# Mutating a minibinder against a molybdopterin synthase sulfur carrier subunit

The starting design is a 71-residue minibinder that rests mainly by its second helix on the molybdopterin synthase sulfur carrier subunit of a Schekmanbacteria bacterium.

Target sequence: MTLKILYFAAIREKLGKKSEEITAREGETVGDLMKRLSEKYEIVAQMEKTLMVAVNKEYRDNSYLLKDGDEVALIPPVSGGQ

Starting binder: SERAMRERNARVLRAILAAVLHRARERAGRERGSRLPVRDVPLTAAEMIEVFEEAFRLHDPYLAEVRRLMQ

Along helix 2, binder Ala45 lies against the target's Lys57–Tyr59 loop, and Ala46 against target Lys57. Binder Ile49, Phe52 and Glu53 surround target Phe8, while Glu53 also forms a salt bridge with target Arg12, which binder Phe56 leans on. Binder Met48, Phe52 and, from helix 1, Leu21 meet target Val78.

All structures and binding effects here are computed predictions, not measurements. Each mutant is made from and compared with the reference, the best design so far. Residues belong to the binder unless marked as the target's.

## Around target Tyr59 and Val78

Carrying p.Leu21Val/p.Ala45Ile/p.Ala46Gln, the binder is predicted to bind far less readily. No reliable pose emerges. Valine shortens the side chain that reached target Val78, while isoleucine and glutamine add bulk where alanines met the target's Lys57 loop. Crowding is plausible, but the effects cannot be separated.

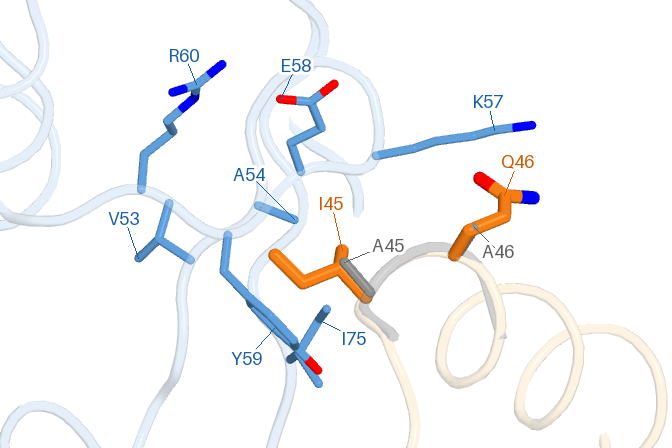
Mutations p.Ala45Ile/p.Ala46Gln laid onto the reference pose near target Lys57, Glu58 and Tyr59, with old side chains gray, new ones orange and target residues blue. Here and below, any dashes link polar atoms that lie close in one sampled model; the text goes by what most predictions agree on, which may be fewer bonds.

The combination p.Leu13Gly/p.Arg14Leu/p.Leu21Met is expected to leave binding about as it is. Methionine, flexible and nonpolar, takes over leucine's contact with target Val78. Leu13 only grazed target Glu13 and Arg14 had no stable partner, so there may have been little to lose. The starting design remains the reference.

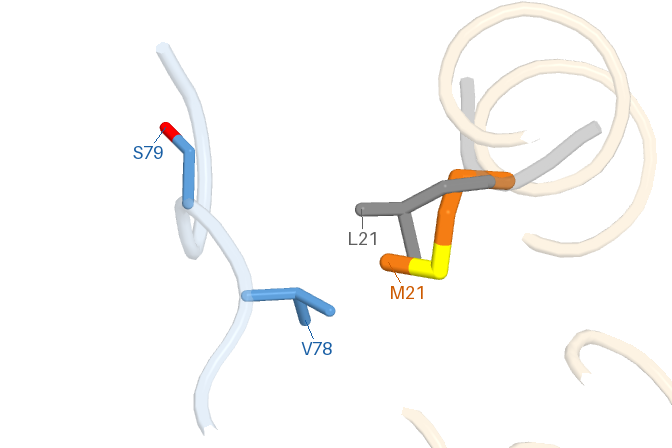
Mutation p.Leu21Met beside target Val78 and Ser79.

Modelling p.Leu21Asp/p.Arg25Glu/p.Met48Ile suggests much poorer binding, and the binder cannot be placed with confidence. All three original residues lay by target Val78, though Arg25 only brushed it. Carboxylates are costly to strip of water and probably suit this nonpolar spot poorly.

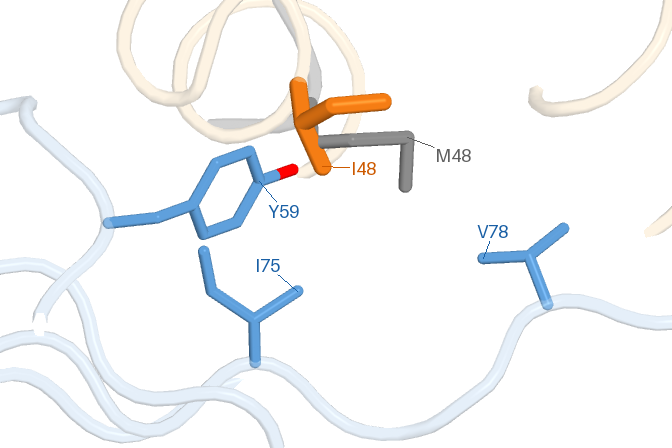
Mutation p.Met48Ile among target Tyr59, Ile75 and Val78.

## Target Phe8, Ala9 and Arg12

If p.Glu53Gln/p.Phe56Asp/p.Tyr62Phe is introduced, predicted binding improves greatly. Phe56 simply rested against target Arg12. Asp56 keeps that contact, adds a salt bridge to it and accepts a hydrogen bond from the backbone of target Ala9. Gln53 gives up the old salt bridge but stays on target Phe8, and position 62 remains out of contact.

Elsewhere, Asn9 gains a hydrogen bond to target Glu13, Leu13 meets target Ala9, and Phe52 reaches target Ile75. Aspartate looks well matched to a site offering both a positive charge and a backbone amide, although this mutant does not isolate it. All three mutations enter the new reference.

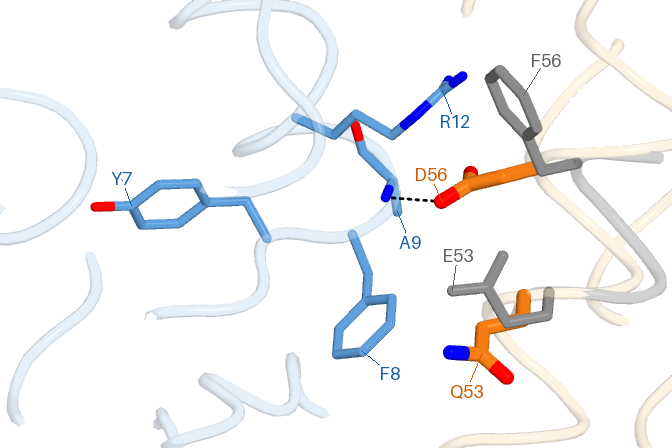
Mutations p.Glu53Gln/p.Phe56Asp facing target Phe8, Ala9 and Arg12.

For the p.Leu13Glu/p.Ala45Tyr/p.Asp56Ser mutant, computed binding is far worse, with no dependable pose. Each change has a possible cost: glutamate brings charge where leucine met target Ala9, tyrosine needs room against the target's Lys57 loop, and serine cannot form a salt bridge with target Arg12.

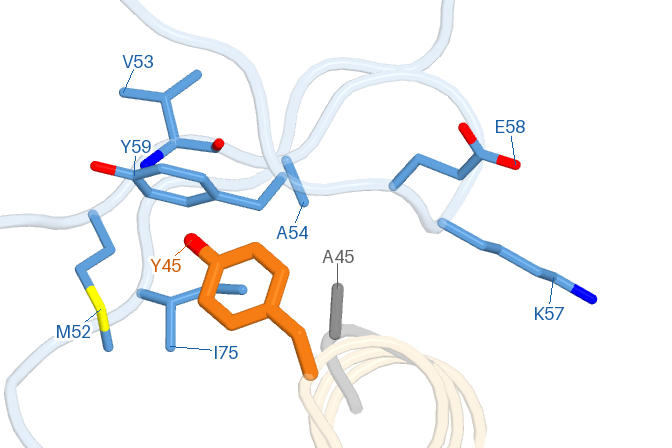
Mutation p.Ala45Tyr beside target Lys57, Glu58 and Tyr59.

## The rim of the interface

With p.Arg25Trp/p.Asp40Gln/p.Leu43Ile, the binder is predicted to engage far less readily, and its placement becomes uncertain. Arg25 only skimmed the target's tail from Val78 onward, Leu43 brushed target Tyr59, and Asp40 had no lasting contact. Such light contacts do not explain the loss.

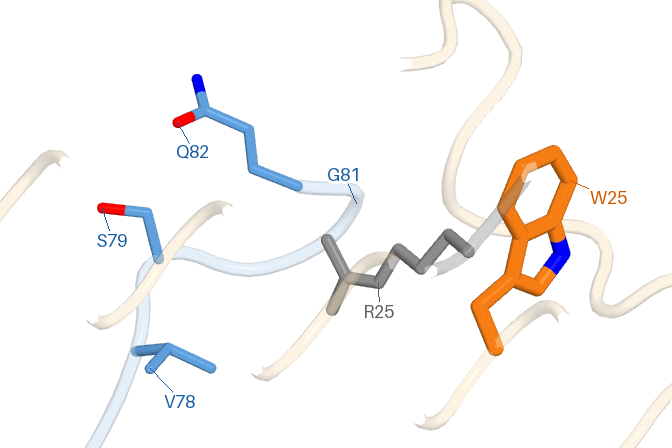
Mutation p.Arg25Trp laid onto the reference pose near target Val78, Ser79 and Gln82.

The set p.Leu17Val/p.Asp40Asn/p.Leu63Tyr is expected to weaken binding greatly. Leu63 lay against target Glu13, whereas Tyr63 sits on target Ala9 in a shifted pose. Leu13 loses target Ala9, Asn9 its hydrogen bond, and Leu21 target Val78, while Val17 and Asn40 make no stable contact. New packing by Met48 and Met70 apparently fails to compensate.

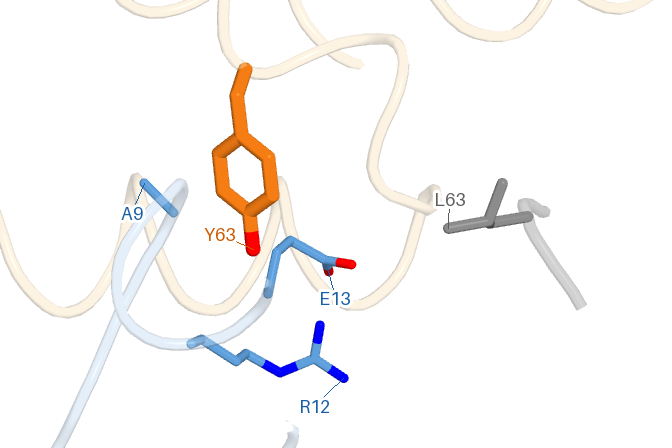
Mutation p.Leu63Tyr near target Ala9, Arg12 and Glu13, with the old binder laid onto the new pose.

## Along the binding face of helix 2

Evaluating p.Leu17Phe/p.Ile49Leu/p.Gln53His suggests much poorer predicted binding. Leu49 keeps target Phe8 and Lys57 but trades target Ala73 for Ile75. His53 stays on target Phe8, and Phe17 settles on target Val78. Although Asp60 gains a salt bridge to target Lys18, Asn9, Ala45 and Phe52 each lose a partner, so the new contacts may come at the expense of the overall fit.

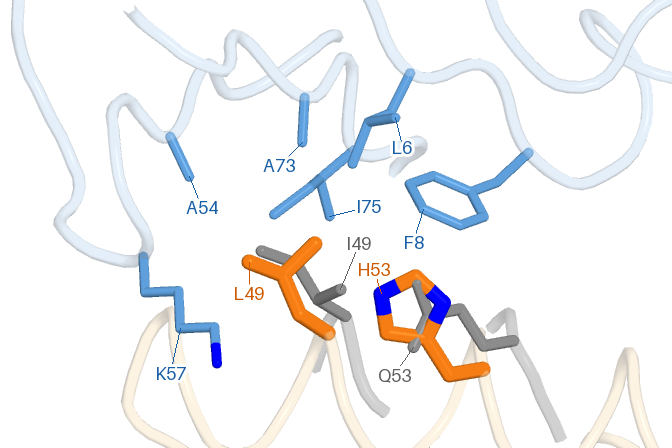
Mutations p.Ile49Leu/p.Gln53His among target Phe8, Lys57, Ala73 and Ile75.

If p.Arg14Glu/p.Asp60Glu is introduced, binding is predicted to improve. Position 60 forms a salt bridge with target Arg12 both before and after, and position 14 has no steady partner either way, so these contacts leave the gain unexplained. Glutamate's extra methylene may ease the reach, and it generally suits helices better than aspartate. Both mutations are carried into the reference.

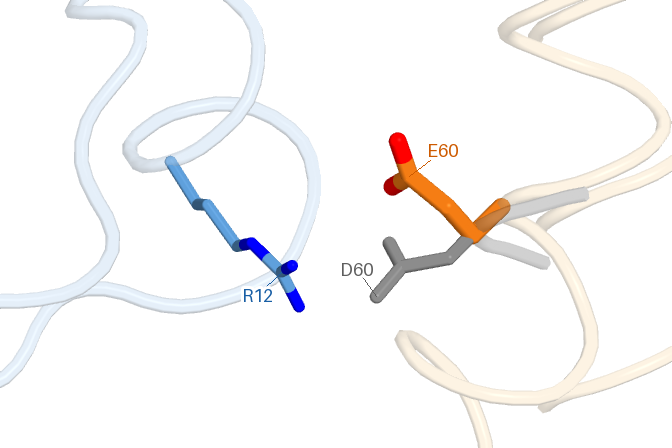
Mutation p.Asp60Glu beside target Arg12.

For the p.Ala18Leu/p.Met48Leu/p.Ala64Arg mutant, the modelled interface binds far worse. Leu48 contacts target Ile75 instead of Val78, while Ala45 loses target Lys57 and Leu63 loses target Glu13. Methionine's longer, unbranched chain may fit better here, though positions 18 and 64 could matter without touching the target.

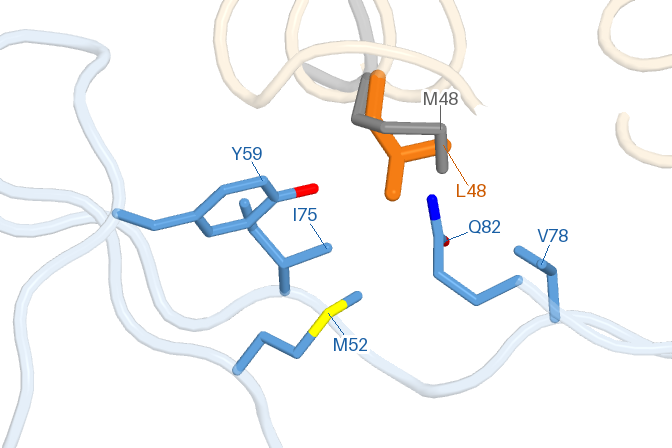
Mutation p.Met48Leu among target Tyr59, Ile75 and Val78.

Bearing p.Glu14Ile/p.Asp56Gly, the binder is predicted to bind less readily. Position 14 stays out of contact. Gly56 loses the hydrogen bond to the backbone of target Ala9 and hardly reaches target Arg12, and both Asn9 and Leu63 let go of target Glu13. This fits a useful role for aspartate, though glycine may also loosen the helix.

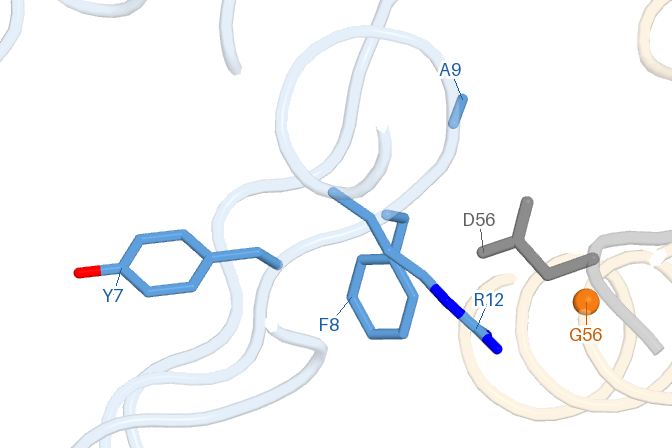
Mutation p.Asp56Gly facing target Phe8, Ala9 and Arg12.

Together, p.Arg25Ala/p.Ala46Leu/p.Leu63Phe are expected to weaken binding. Leu46 still meets target Lys57 and Phe63 target Glu13. Ala25 drops a faint contact with the target's tail, while Leu17 gains packing on target Val78. The larger side chains find no new partners, but the contacts show no clear cause for the decline.

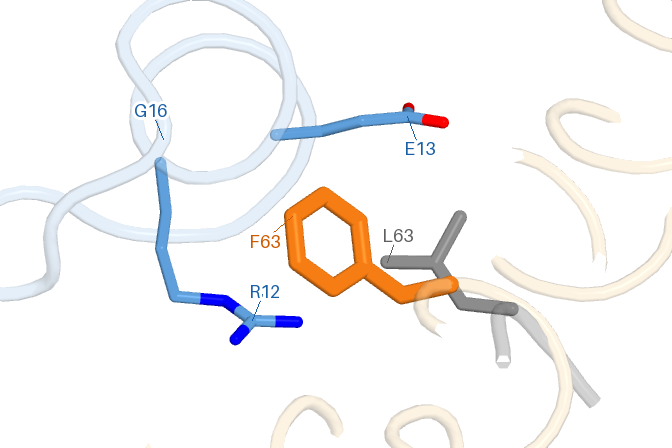
Mutation p.Leu63Phe near target Arg12, Glu13 and Gly16.

Modelling p.Asn9His/p.Ile49Asp/p.Leu63Asn points to much poorer binding, without a trustworthy pose. Ile49 nestled among target Phe8, Lys57, Ala73 and Ile75. Burying aspartate in this largely nonpolar patch is probably costly despite the nearby lysine. The other mutations replace the residues that held target Glu13.

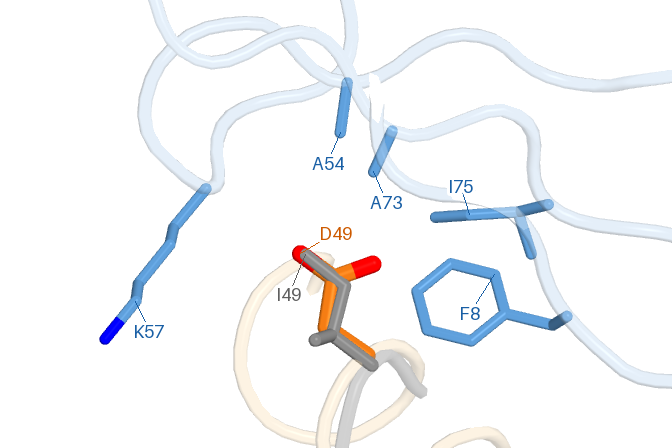
Mutation p.Ile49Asp laid onto the reference pose among target Phe8, Lys57, Ala73 and Ile75.

If the binder takes p.Glu14Arg/p.Thr44Ser/p.Ile49Tyr, predicted binding weakens sharply. Tyr49 retains target Lys57 and Ala73 and reaches target Leu6, but leaves target Phe8 and Ile75. Its ring may be the wrong shape for the space isoleucine filled. Ser44 grazes target Tyr59 as threonine did, and Arg14 reverses a charge away from the contact surface.

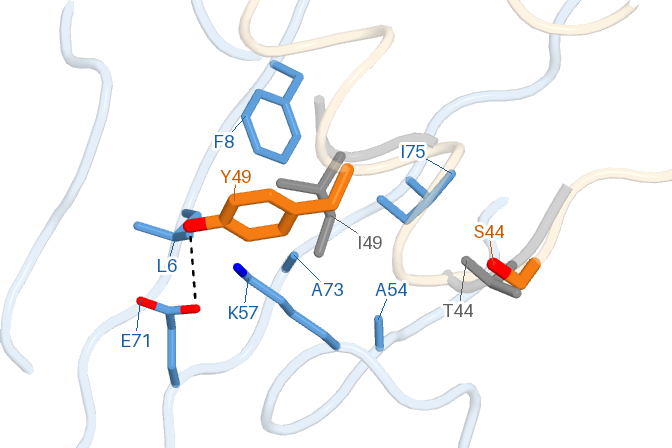
Mutations p.Thr44Ser/p.Ile49Tyr with target Leu6, Phe8, Lys57 and Ala73.

For the p.Glu14Asp/p.Ala45Ile mutant, computed binding is far worse and the pose is unresolved. Only Ala45 touched the target, at Lys57, Glu58 and Tyr59. Every mutant enlarging it has lost a reliable pose, which suggests a tight space, although it never changed alone.

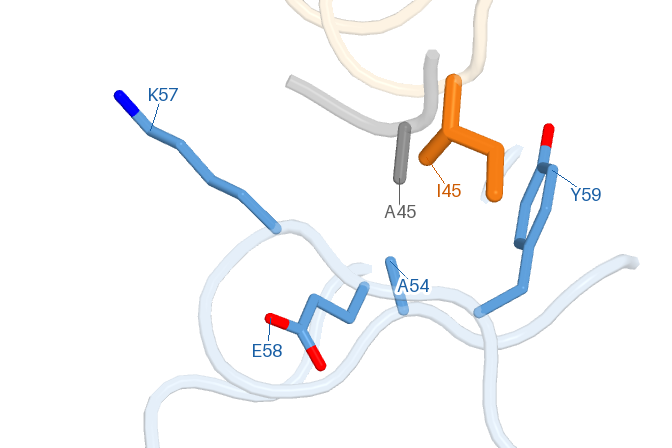
Mutation p.Ala45Ile beside target Lys57, Glu58 and Tyr59.

## The target surface from Ala9 to Glu13

Given p.Ala18Ser/p.Glu60Val, the binder is predicted to bind far less readily, with no convincing placement. Ala18 had no stable partner, whereas Glu60 paired with target Arg12. Valine cannot make that salt bridge and is less suited to a helix, so it is the likelier cause.

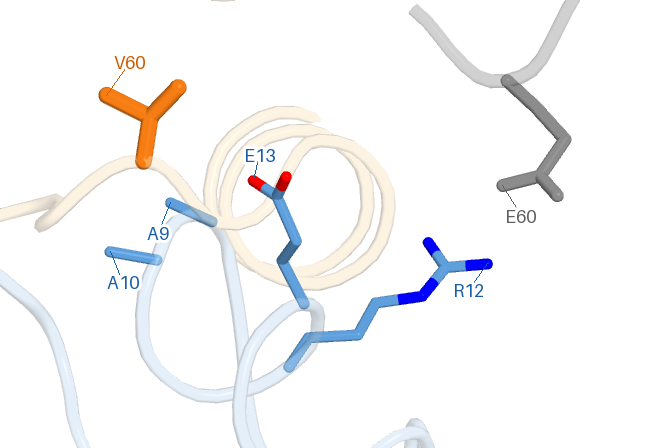
Mutation p.Glu60Val laid onto the reference pose near target Arg12 and Glu13.

The combination p.Asn9Lys/p.Leu17Phe/p.Asp56Ile is expected to weaken binding severely. Ile56 still touches target Arg12, but its side chain cannot hydrogen-bond to target Ala9. Lys9 loses target Glu13 despite their opposite charges. Phe17 gains a firmer contact with target Val78, yet Leu13, Ile49 and Phe52 lose target Ala9, Phe8 and Ile75, respectively. Nonpolar bulk seems a poor substitute for these hydrogen bonds.

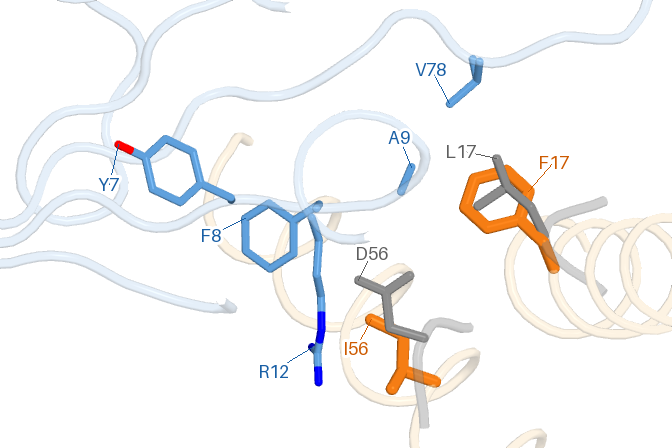
Mutations p.Leu17Phe/p.Asp56Ile with target Ala9, Arg12 and Val78.

Calculations on p.Asn9Tyr/p.Ala18Leu suggest much poorer binding. Tyr9 keeps a hydrogen bond to target Glu13 and adds packing there, Leu18 brushes target Val78 and Ser79, and Leu17 closes on target Val78. However, Met48 loses target Val78 and Leu63 loses target Glu13. Extra bulk on helix 1 may be unseating helix 2.

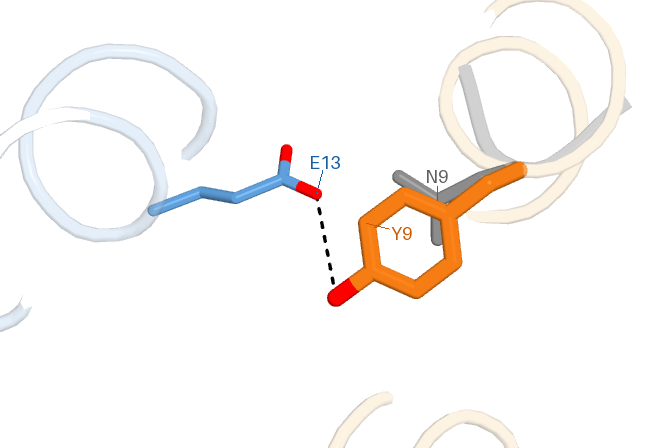
Mutation p.Asn9Tyr beside target Glu13.

If p.Leu13Ile/p.Glu60Gln is introduced, predicted binding falls steeply. Ile13 no longer rests on target Ala9. Gln60 loses the salt bridge to target Arg12 and only skims target Glu13, which Leu63 releases. Glutamine is close to glutamate in size, so charge may be what matters at position 60, though the change at 13 could share the cost.

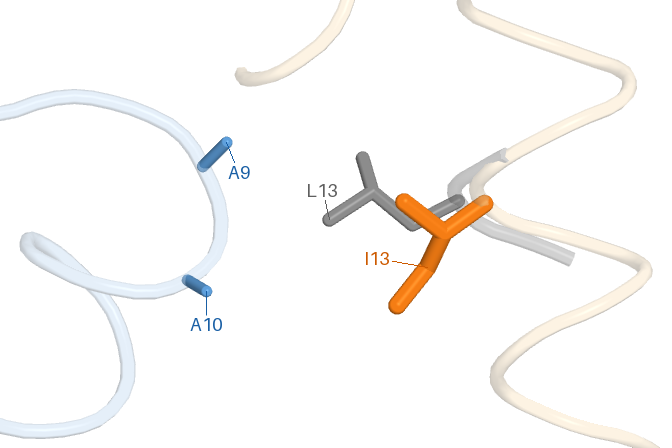
Mutation p.Leu13Ile near target Ala9 and Ala10.

## The whole interface

The best design overall is p.Arg14Glu/p.Glu53Gln/p.Phe56Asp/p.Asp60Glu/p.Tyr62Phe. It is predicted to bind far better than the starting design, and its interface is modelled with confidence.

Final binder: SERAMRERNARVLEAILAAVLHRARERAGRERGSRLPVRDVPLTAAEMIEVFQEADRLHEPFLAEVRRLMQ

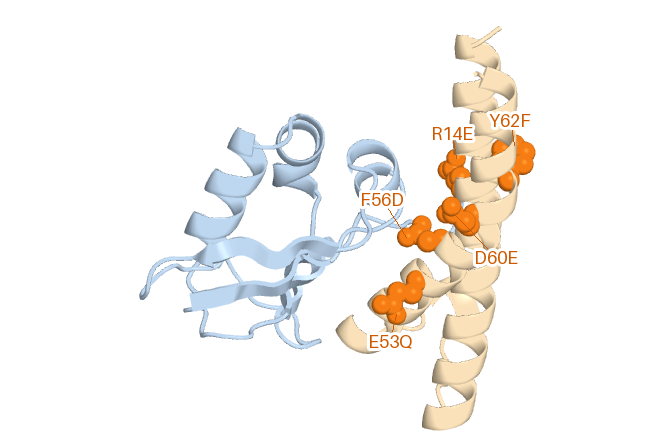
The final complex, with the target pale blue, the binder pale orange and side chains that differ from the start as orange spheres.

The predictions favor a closely fitted nonpolar center, with Ile49 and Phe52 over target Phe8 and Ile75, and Met48 and Leu21 against target Val78. Methionine also appears tolerated at position 21. Beside the target's Lys57 loop they favor small side chains, especially Ala45.

Toward the target's helix, they favor acidic and polar partners: Asp56 at the backbone of target Ala9, Glu60 paired with target Arg12, and Asn9 hydrogen-bonded to target Glu13. Leu13, Gln53 and Leu63 supply the surrounding packing.

Because mutations always came in groups, these preferences are inferences. They advise against bulk at position 45, charge at 21 or 49, reshaping Met48 or Ile49, and removing the carboxylates at 56 and 60. They also disfavor larger rim residues that gain a contact while displacing established ones.